Tuning a helical minibinder against a DUF4440 protein

How do you get a helix to grip a surface that mixes histidines, small hydrophobic patches and charges of both signs? That is the problem at this site on a DUF4440 domain-containing protein from Actinomycetes, where helices, strands and loops all contribute. No binding was measured, and every structure and effect here comes from a prediction.

Target sequence: MTEIRTADAAERAAILALEATRQQALVDGDLDTLARIFDDRLVHIHAPGVVHDKAMLLEHVGTRRAYRSIERGGLDIRVVGDVAIVTGPIVNELANPDGSMRTQQGVVTQVVVRGASDEAGAGADAAWRFLNFQLTPRGDEVWGKVPSEQRTTAEPAEPAAAVDSAGEAAR

Starting binder, 75 residues: MRRRKPTQAELASALLDLAAAWEALKAGAPPEEVRRMLRAIRRRYPQVDPRRDPEIREVFRKDPEIVDELLRLLD

A model of the two together, with the target as the first chain:
Amino acid sequence: MTEIRTADAAERAAILALEATRQQALVDGDLDTLARIFDDRLVHIHAPGVVHDKAMLLEHVGTRRAYRSIERGGLDIRVVGDVAIVTGPIVNELANPDGSMRTQQGVVTQVVVRGASDEAGAGADAAWRFLNFQLTPRGDEVWGKVPSEQRTTAEPAEPAAAVDSAGEAAR
Amino acid sequence: MRRRKPTQAELASALLDLAAAWEALKAGAPPEEVRRMLRAIRRRYPQVDPRRDPEIREVFRKDPEIVDELLRLLD
Repeated sequence: MTEIRTADAAERAAILALEATRQQALVDGDLDTLARIFDDRLVHIHAPGVVHDKAMLLEHVGTRRAYRSIERGGLDIRVVGDVAIVTGPIVNELANPDGSMRTQQGVVTQVVVRGASDEAGAGADAAWRFLNFQLTPRGDEVWGKVPSEQRTTAEPAEPAAAVDSAGEAAR
Repeated sequence: MRRRKPTQAELASALLDLAAAWEALKAGAPPEEVRRMLRAIRRRYPQVDPRRDPEIREVFRKDPEIVDELLRLLD
């Protein structure tokens, strides 16, 4: 029924600010902020297919403090009613439990929502909240399988797609 | 020593860290680096036992040899 459209300038600005808040709160381990910006129905799908609900993700962030930095490229934001679909690249620098670091690179689909029309606070001033996050890692078969189970020399050669991101301001 | 059953949150977080060790092993990281990661996981999640928790084998069901190698590196 409701048509999907590109986010308008105000919607885009609000959603970019929401995403910046998510990034900072993850790096800082700011569980109060995360609890406010995550919808209670949150589904967070990590790169290896591990799924967290809101409570599990908050516990994970609080105990592991894995996020050290988060970078995003250009974000495509489409809106249908009170739902927005956000897609774009990500680079996470993550700490392993032993203190060593790893780089996690991929493309993310996020779903955000704003207040329901039949709830208190519905309407134009309802804040956007995260409902879904899914990271698809950028890699080839070499990173996804052990040599004994699969061997391939044919792999995608497009690891630089993140260059098309938010750094486009110089154009 | 006997351990309580891990919570789902503990299993999920341990699985994320095990996946990182698995990626390091596949990328050819030195065995001592992978052992260090695995020992840190064991210390942080003492309730999680990769030998006993079926959720761990399910995530890596395509790579059972990886689970066996990770278990060898723990010992």

Each mutant is compared with the parent, meaning the best design up to that point. All substitutions are in the binder.

A12L changes Ala12 in helix 1, which only grazes the target's Val50, Val51, His52 and Met56. Against the parent, it is predicted to leave a much poorer binder. No reliable complex emerges. Light contact need not mean spare room, and leucine may be too big for the gap.

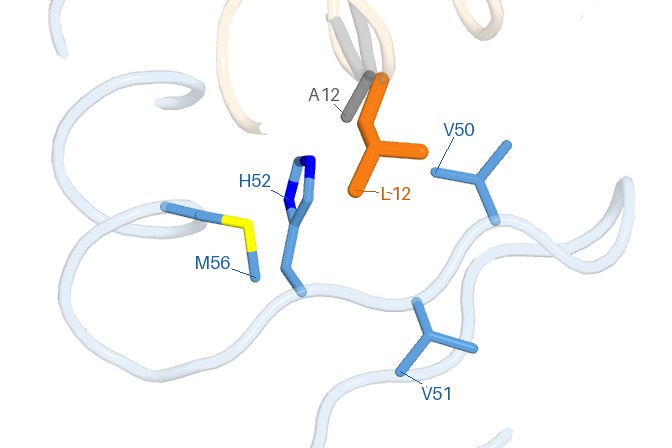
A12L beside target Val50, Val51, His52 and Met56, with the old side chain gray, the new one orange and target residues blue. The close-ups each come from a single predicted structure, whose polar contacts are dashed; the discussion ignores those that don't recur across predictions.

L16A comes with E33Q. Leu16 in helix 1 rests against the target's His46, Pro48, Val50 and His60, while Glu33 in helix 2 just brushes Asp98. Should the pair be adopted, the target is expected to be held far more weakly. The binder has no dependable placement. Lost leucine packing is the natural suspect, though the two changes aren't separated.

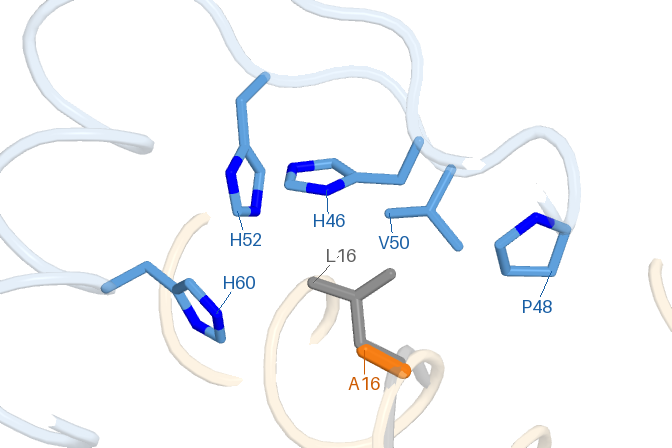
L16A, overlaid on the parent's pose, with target His46, Pro48, Val50, His52 and His60.

A9S and A20Y replace helix 1 alanines that touch the target's Met56 and Arg102, respectively. Carrying both, the binder is predicted to attach more firmly, and this mutant becomes the parent. In a shifted pose, Ser9 keeps Met56 and hydrogen-bonds to Glu59. Tyr20 lies against Pro48 and Arg102 and hydrogen-bonds to Gln104. Aromatic rings suit proline and arginine surfaces, but either substitution could be responsible.

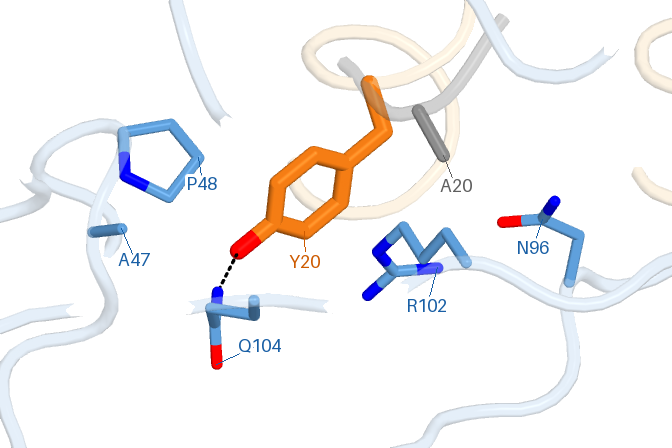
A20Y with target Pro48, Arg102 and Gln104.

D17Y and E23Y are also in helix 1. Asp17 contacts the target's Pro97 and forms a salt bridge with Arg64, whereas Glu23 has no lasting partner. Together they are predicted to leave a much poorer binder than the parent, with no trustworthy pose. Trading the salt bridge for a bulky ring is a plausible cause, though E23Y may contribute.

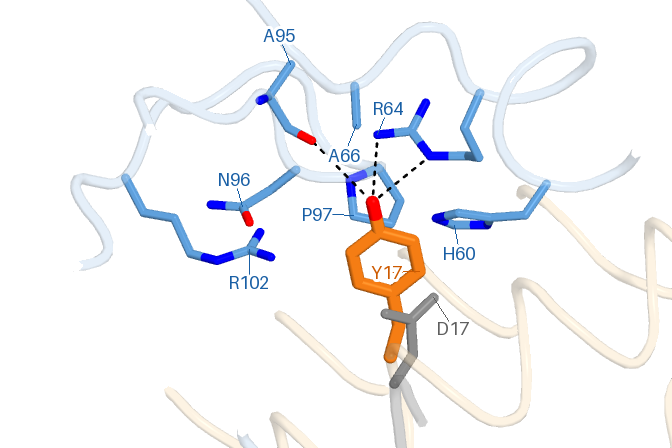
D17Y with target His60, Arg64, Pro97 and Arg102.

S9Y replaces the serine that touches the target's Met56 and hydrogen-bonds to Glu59. Should it be adopted, the modelled grip on the target will be weaker. Tyr9 lies against Met56, Glu59 and His60, but the hydrogen bond goes and the pose moves. Even easing the binder's Glu10 away from the like-charged Glu59 doesn't compensate. A small residue probably lets the helix seat better.

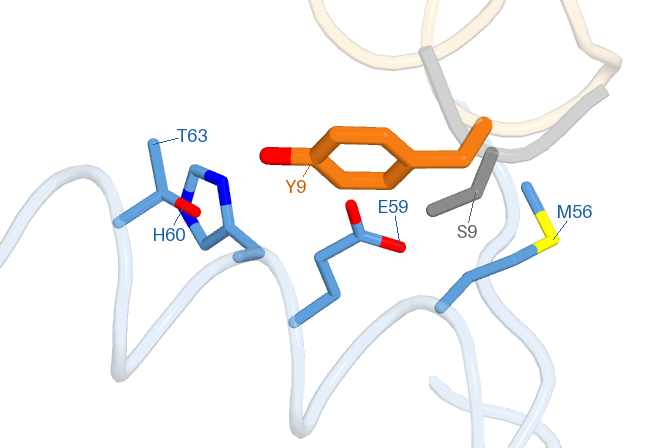
S9Y with target Met56, Glu59, His60 and Thr63.

A12Q puts a polar side chain on the alanine that skims the target's Val50, Val51, His52 and Met56. Carrying it, the binder is predicted to attach far less firmly, and its position becomes uncertain. Since leucine and glutamine fare alike, size looks like the shared problem.

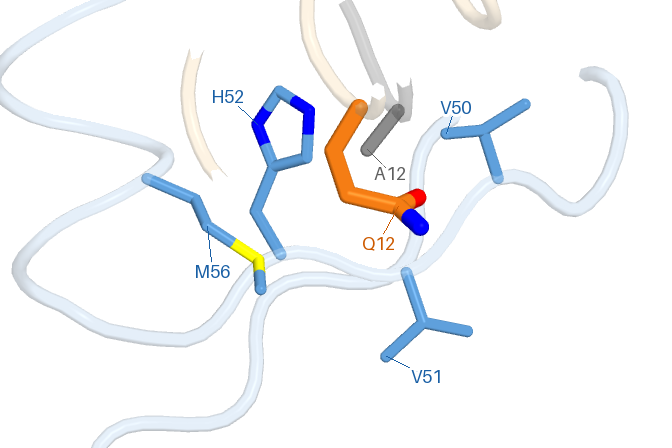
A12Q with target Val50, Val51, His52 and Met56.

A40Q changes Ala40 in helix 2, which sits against the target's loop residues Pro97 and Asp98. Against the parent, the prediction is a much poorer binder. No convincing complex forms, perhaps because the loop lies too close to admit a longer side chain.

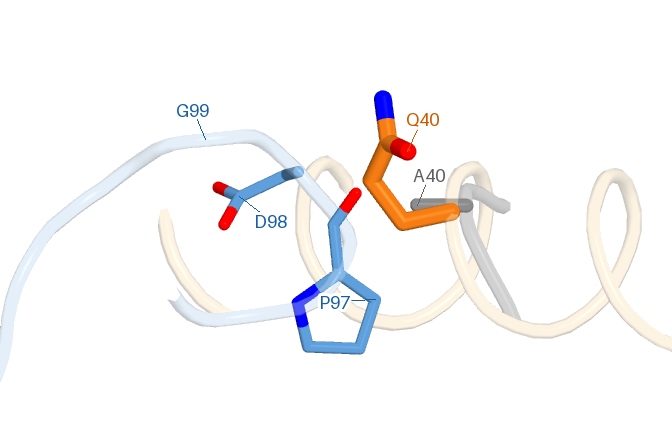
A40Q, overlaid on the parent's pose, with target Pro97, Asp98 and Gly99.

A40G removes the methyl group touching that same Pro97 and Asp98. Should it be adopted, the target is expected to be held far more weakly. Again there is no reliable pose. Crowding can't explain this one. The methyl probably supplies useful packing, and glycine also tends to destabilize helices.

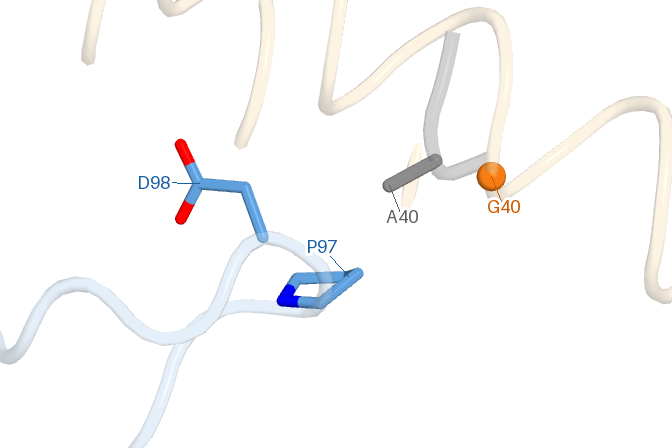
A40G with target Pro97 and Asp98.

L16R and Y20E put charges into helix 1. In this parent, Leu16 touches the target's His46, Pro48 and Val50, and Tyr20 touches Pro48 and Arg102 while hydrogen-bonding to Gln104. Carrying both, the binder is predicted to attach far less firmly, without a settled placement. Partly burying charges is costly and both side chains covering Pro48 are replaced, but the blame can't be divided.

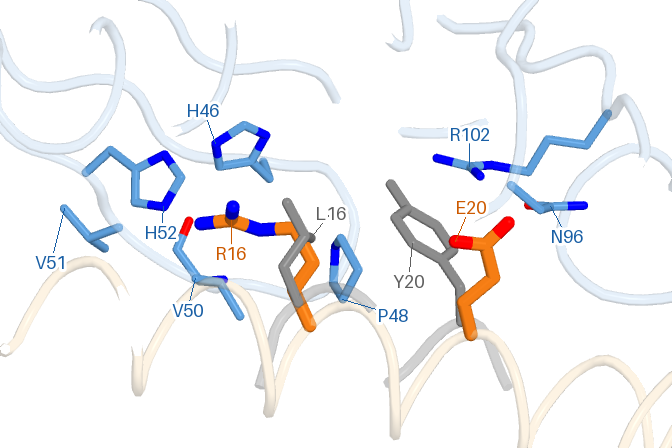
L16R and Y20E, overlaid on the parent's pose, with target His46, Pro48, Val50 and Arg102.

Q8R and A40R replace Gln8 in helix 1, which grazes the target's Met56, and the alanine against Pro97 and Asp98. The pair is predicted to leave a much poorer binder than the parent. No credible pose appears, although arginine could in principle pair with Asp98. That fits a need for alanine at 40, but Q8R is untested alone.

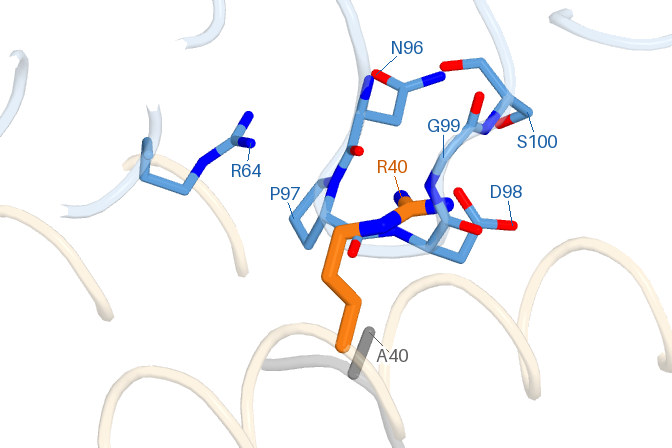
A40R, overlaid on the parent's pose, with target Asn96, Pro97 and Asp98.

R44L changes Arg44 in helix 2, which hydrogen-bonds to the backbone of the target's Thr63 and lies against Thr63 and the like-charged Arg64. Should it be adopted, the target is predicted to be held more tightly, so it joins the parent. The pose shifts and Leu44 nestles against Thr63 and Pro97. Less repulsion and new nonpolar contact probably outweigh the lost hydrogen bond.

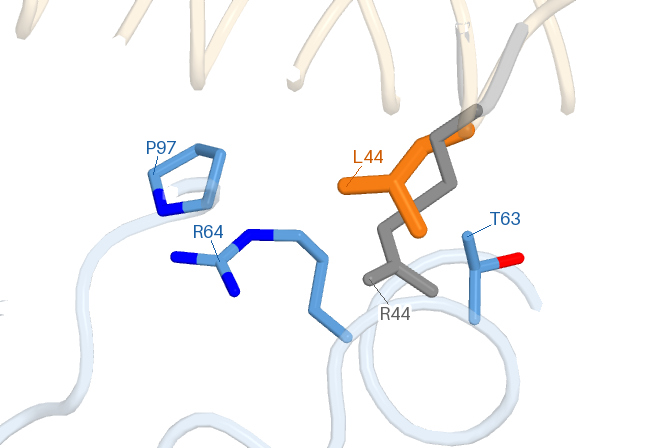
R44L, with the old binder overlaid on the new pose, beside target Thr63, Arg64 and Pro97.

L16F changes the leucine now surrounded by the target's His46, Pro48, Val50, His52 and His60. Carrying it, the binder is expected to attach far less firmly, with no dependable pose. Hydrophobicity alone seems insufficient, and a flat ring may fit this hollow less well than a branched chain.

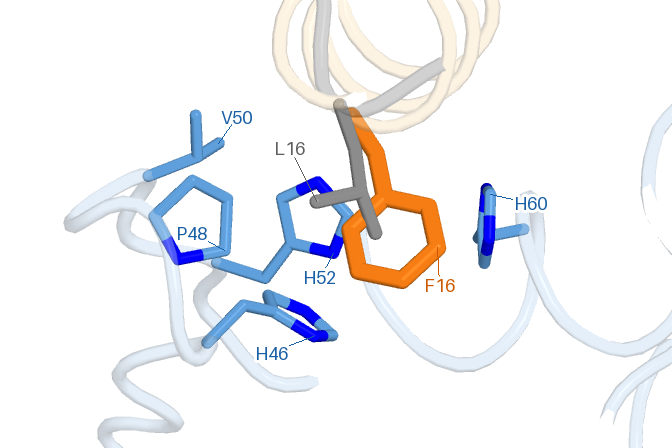
L16F, overlaid on the parent's pose, with target His46, Pro48, Val50, His52 and His60.

S13E comes with E55S. Ser13 in helix 1 touches and hydrogen-bonds to the target's His60, while Glu55 in helix 3 has no regular target contact. Against the parent, they are predicted to leave a much poorer binder. Glu13 hydrogen-bonds to both the side chain and the backbone of His60, yet the pose shifts, Leu16 loses His52 and the binder's Tyr45 loses Thr63. The longer side chain may push the binder off its seat, though E55S could matter too.

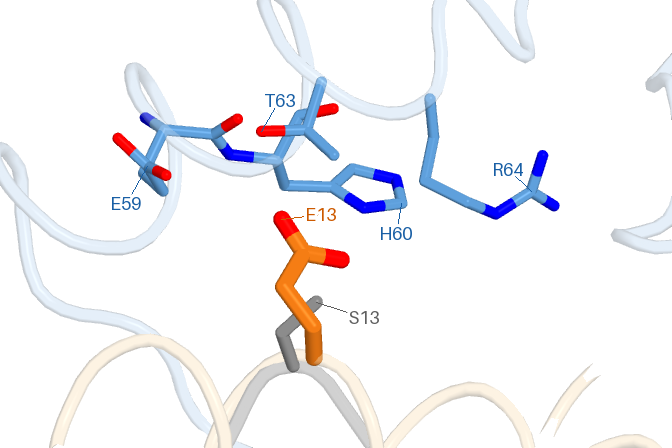
S13E, with the old binder overlaid on the new pose, beside target Glu59, His60, Thr63 and Arg64.

L16Y and R39A replace the leucine amid the target's His46, Pro48, Val50, His52 and His60, and a helix 2 arginine with no stable target partner. Should both be adopted, the target is expected to be held more weakly. Tyr16 keeps those neighbors except His52 and hydrogen-bonds to Arg102. As the pose moves, Ser9 loses Glu59, Ala12 loses its backbone hydrogen bond to His52, and Glu10 moves away from Glu59. The new bond may explain why the drop is smaller than with phenylalanine, but R39A clouds the comparison.

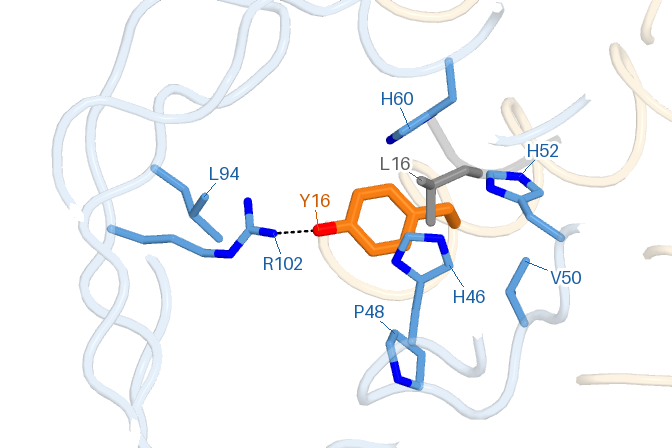
L16Y with target His46, Pro48, Val50, His52, His60 and Arg102.

D75G changes the binder's C-terminal aspartate, which makes no sustained contact with the target. Carrying it, the binder is predicted to attach with about equal firmness, and the parent stays. The pose moves, but Gly75 also finds no partner, as one might expect away from the interface.

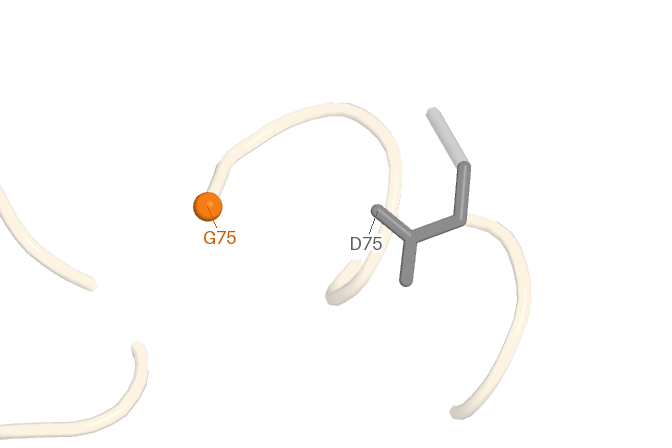
D75G, with the old binder overlaid on the new pose and no target residue near enough to draw.

L15I changes Leu15 in helix 1, which leans on the target's Val50. Against the parent, it is predicted to leave a better binder, and it is kept. Ile15 still touches Val50, and the binder's Met37 gains contact with Asp98. A subtly better fit is possible, but the contacts don't clearly explain the gain.

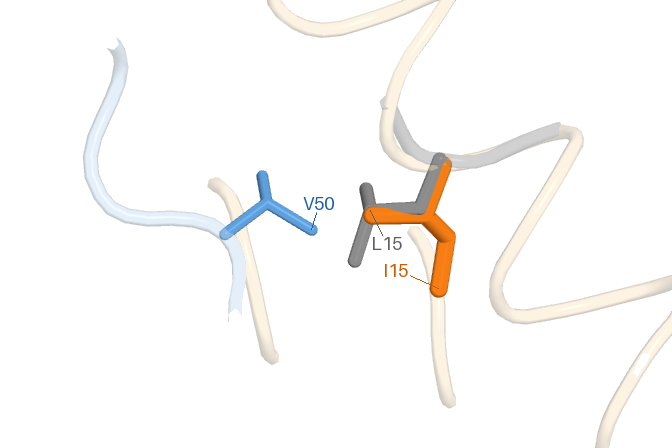
L15I with target Val50.

The best design overall carries A9S, L15I, A20Y and R44L. It is predicted to bind far better than the starting binder, with a confidently modelled interface.

Final binder: MRRRKPTQSELASAILDLAYAWEALKAGAPPEEVRRMLRAIRRLYPQVDPRRDPEIREVFRKDPEIVDELLRLLD

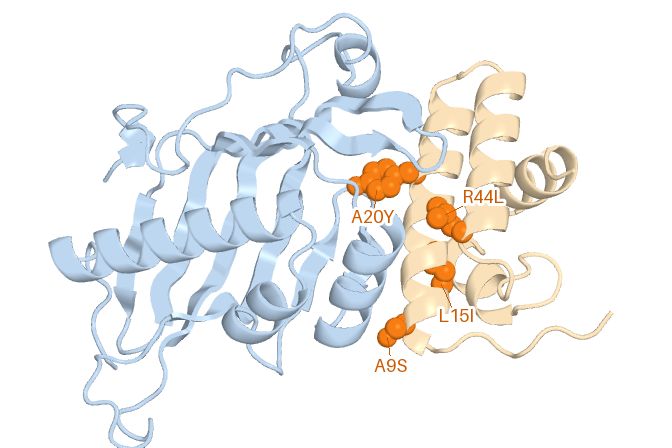
The final complex, with the target pale blue, the binder pale orange and side chains that differ from the start as orange spheres.

So what does this target want? The predictions favor a close-fitting helix 1, with leucine at 16 among the target's His46, Pro48, Val50, His52 and His60, isoleucine at 15 against Val50, and small residues at 9 and 12 near Met56. They also favor Ser13 at His60, Asp17 paired with Arg64 and Tyr20 across Pro48 and Arg102, although those three were only changed alongside other residues.

On helix 2, they favor alanine at 40 against the Pro97 loop and leucine at 44 against Thr63 and Pro97. The binder's Arg36, Met37 and Ile41 also meet that loop, Arg36 through a salt bridge to Asp98, but none was varied. Avoid bulk at 9 and 12, rings at 16, growing or shrinking Ala40, and a positive charge at 44 beside the target's Arg64. In these models, an extra hydrogen bond is no guarantee of gain when the surrounding fit is disturbed.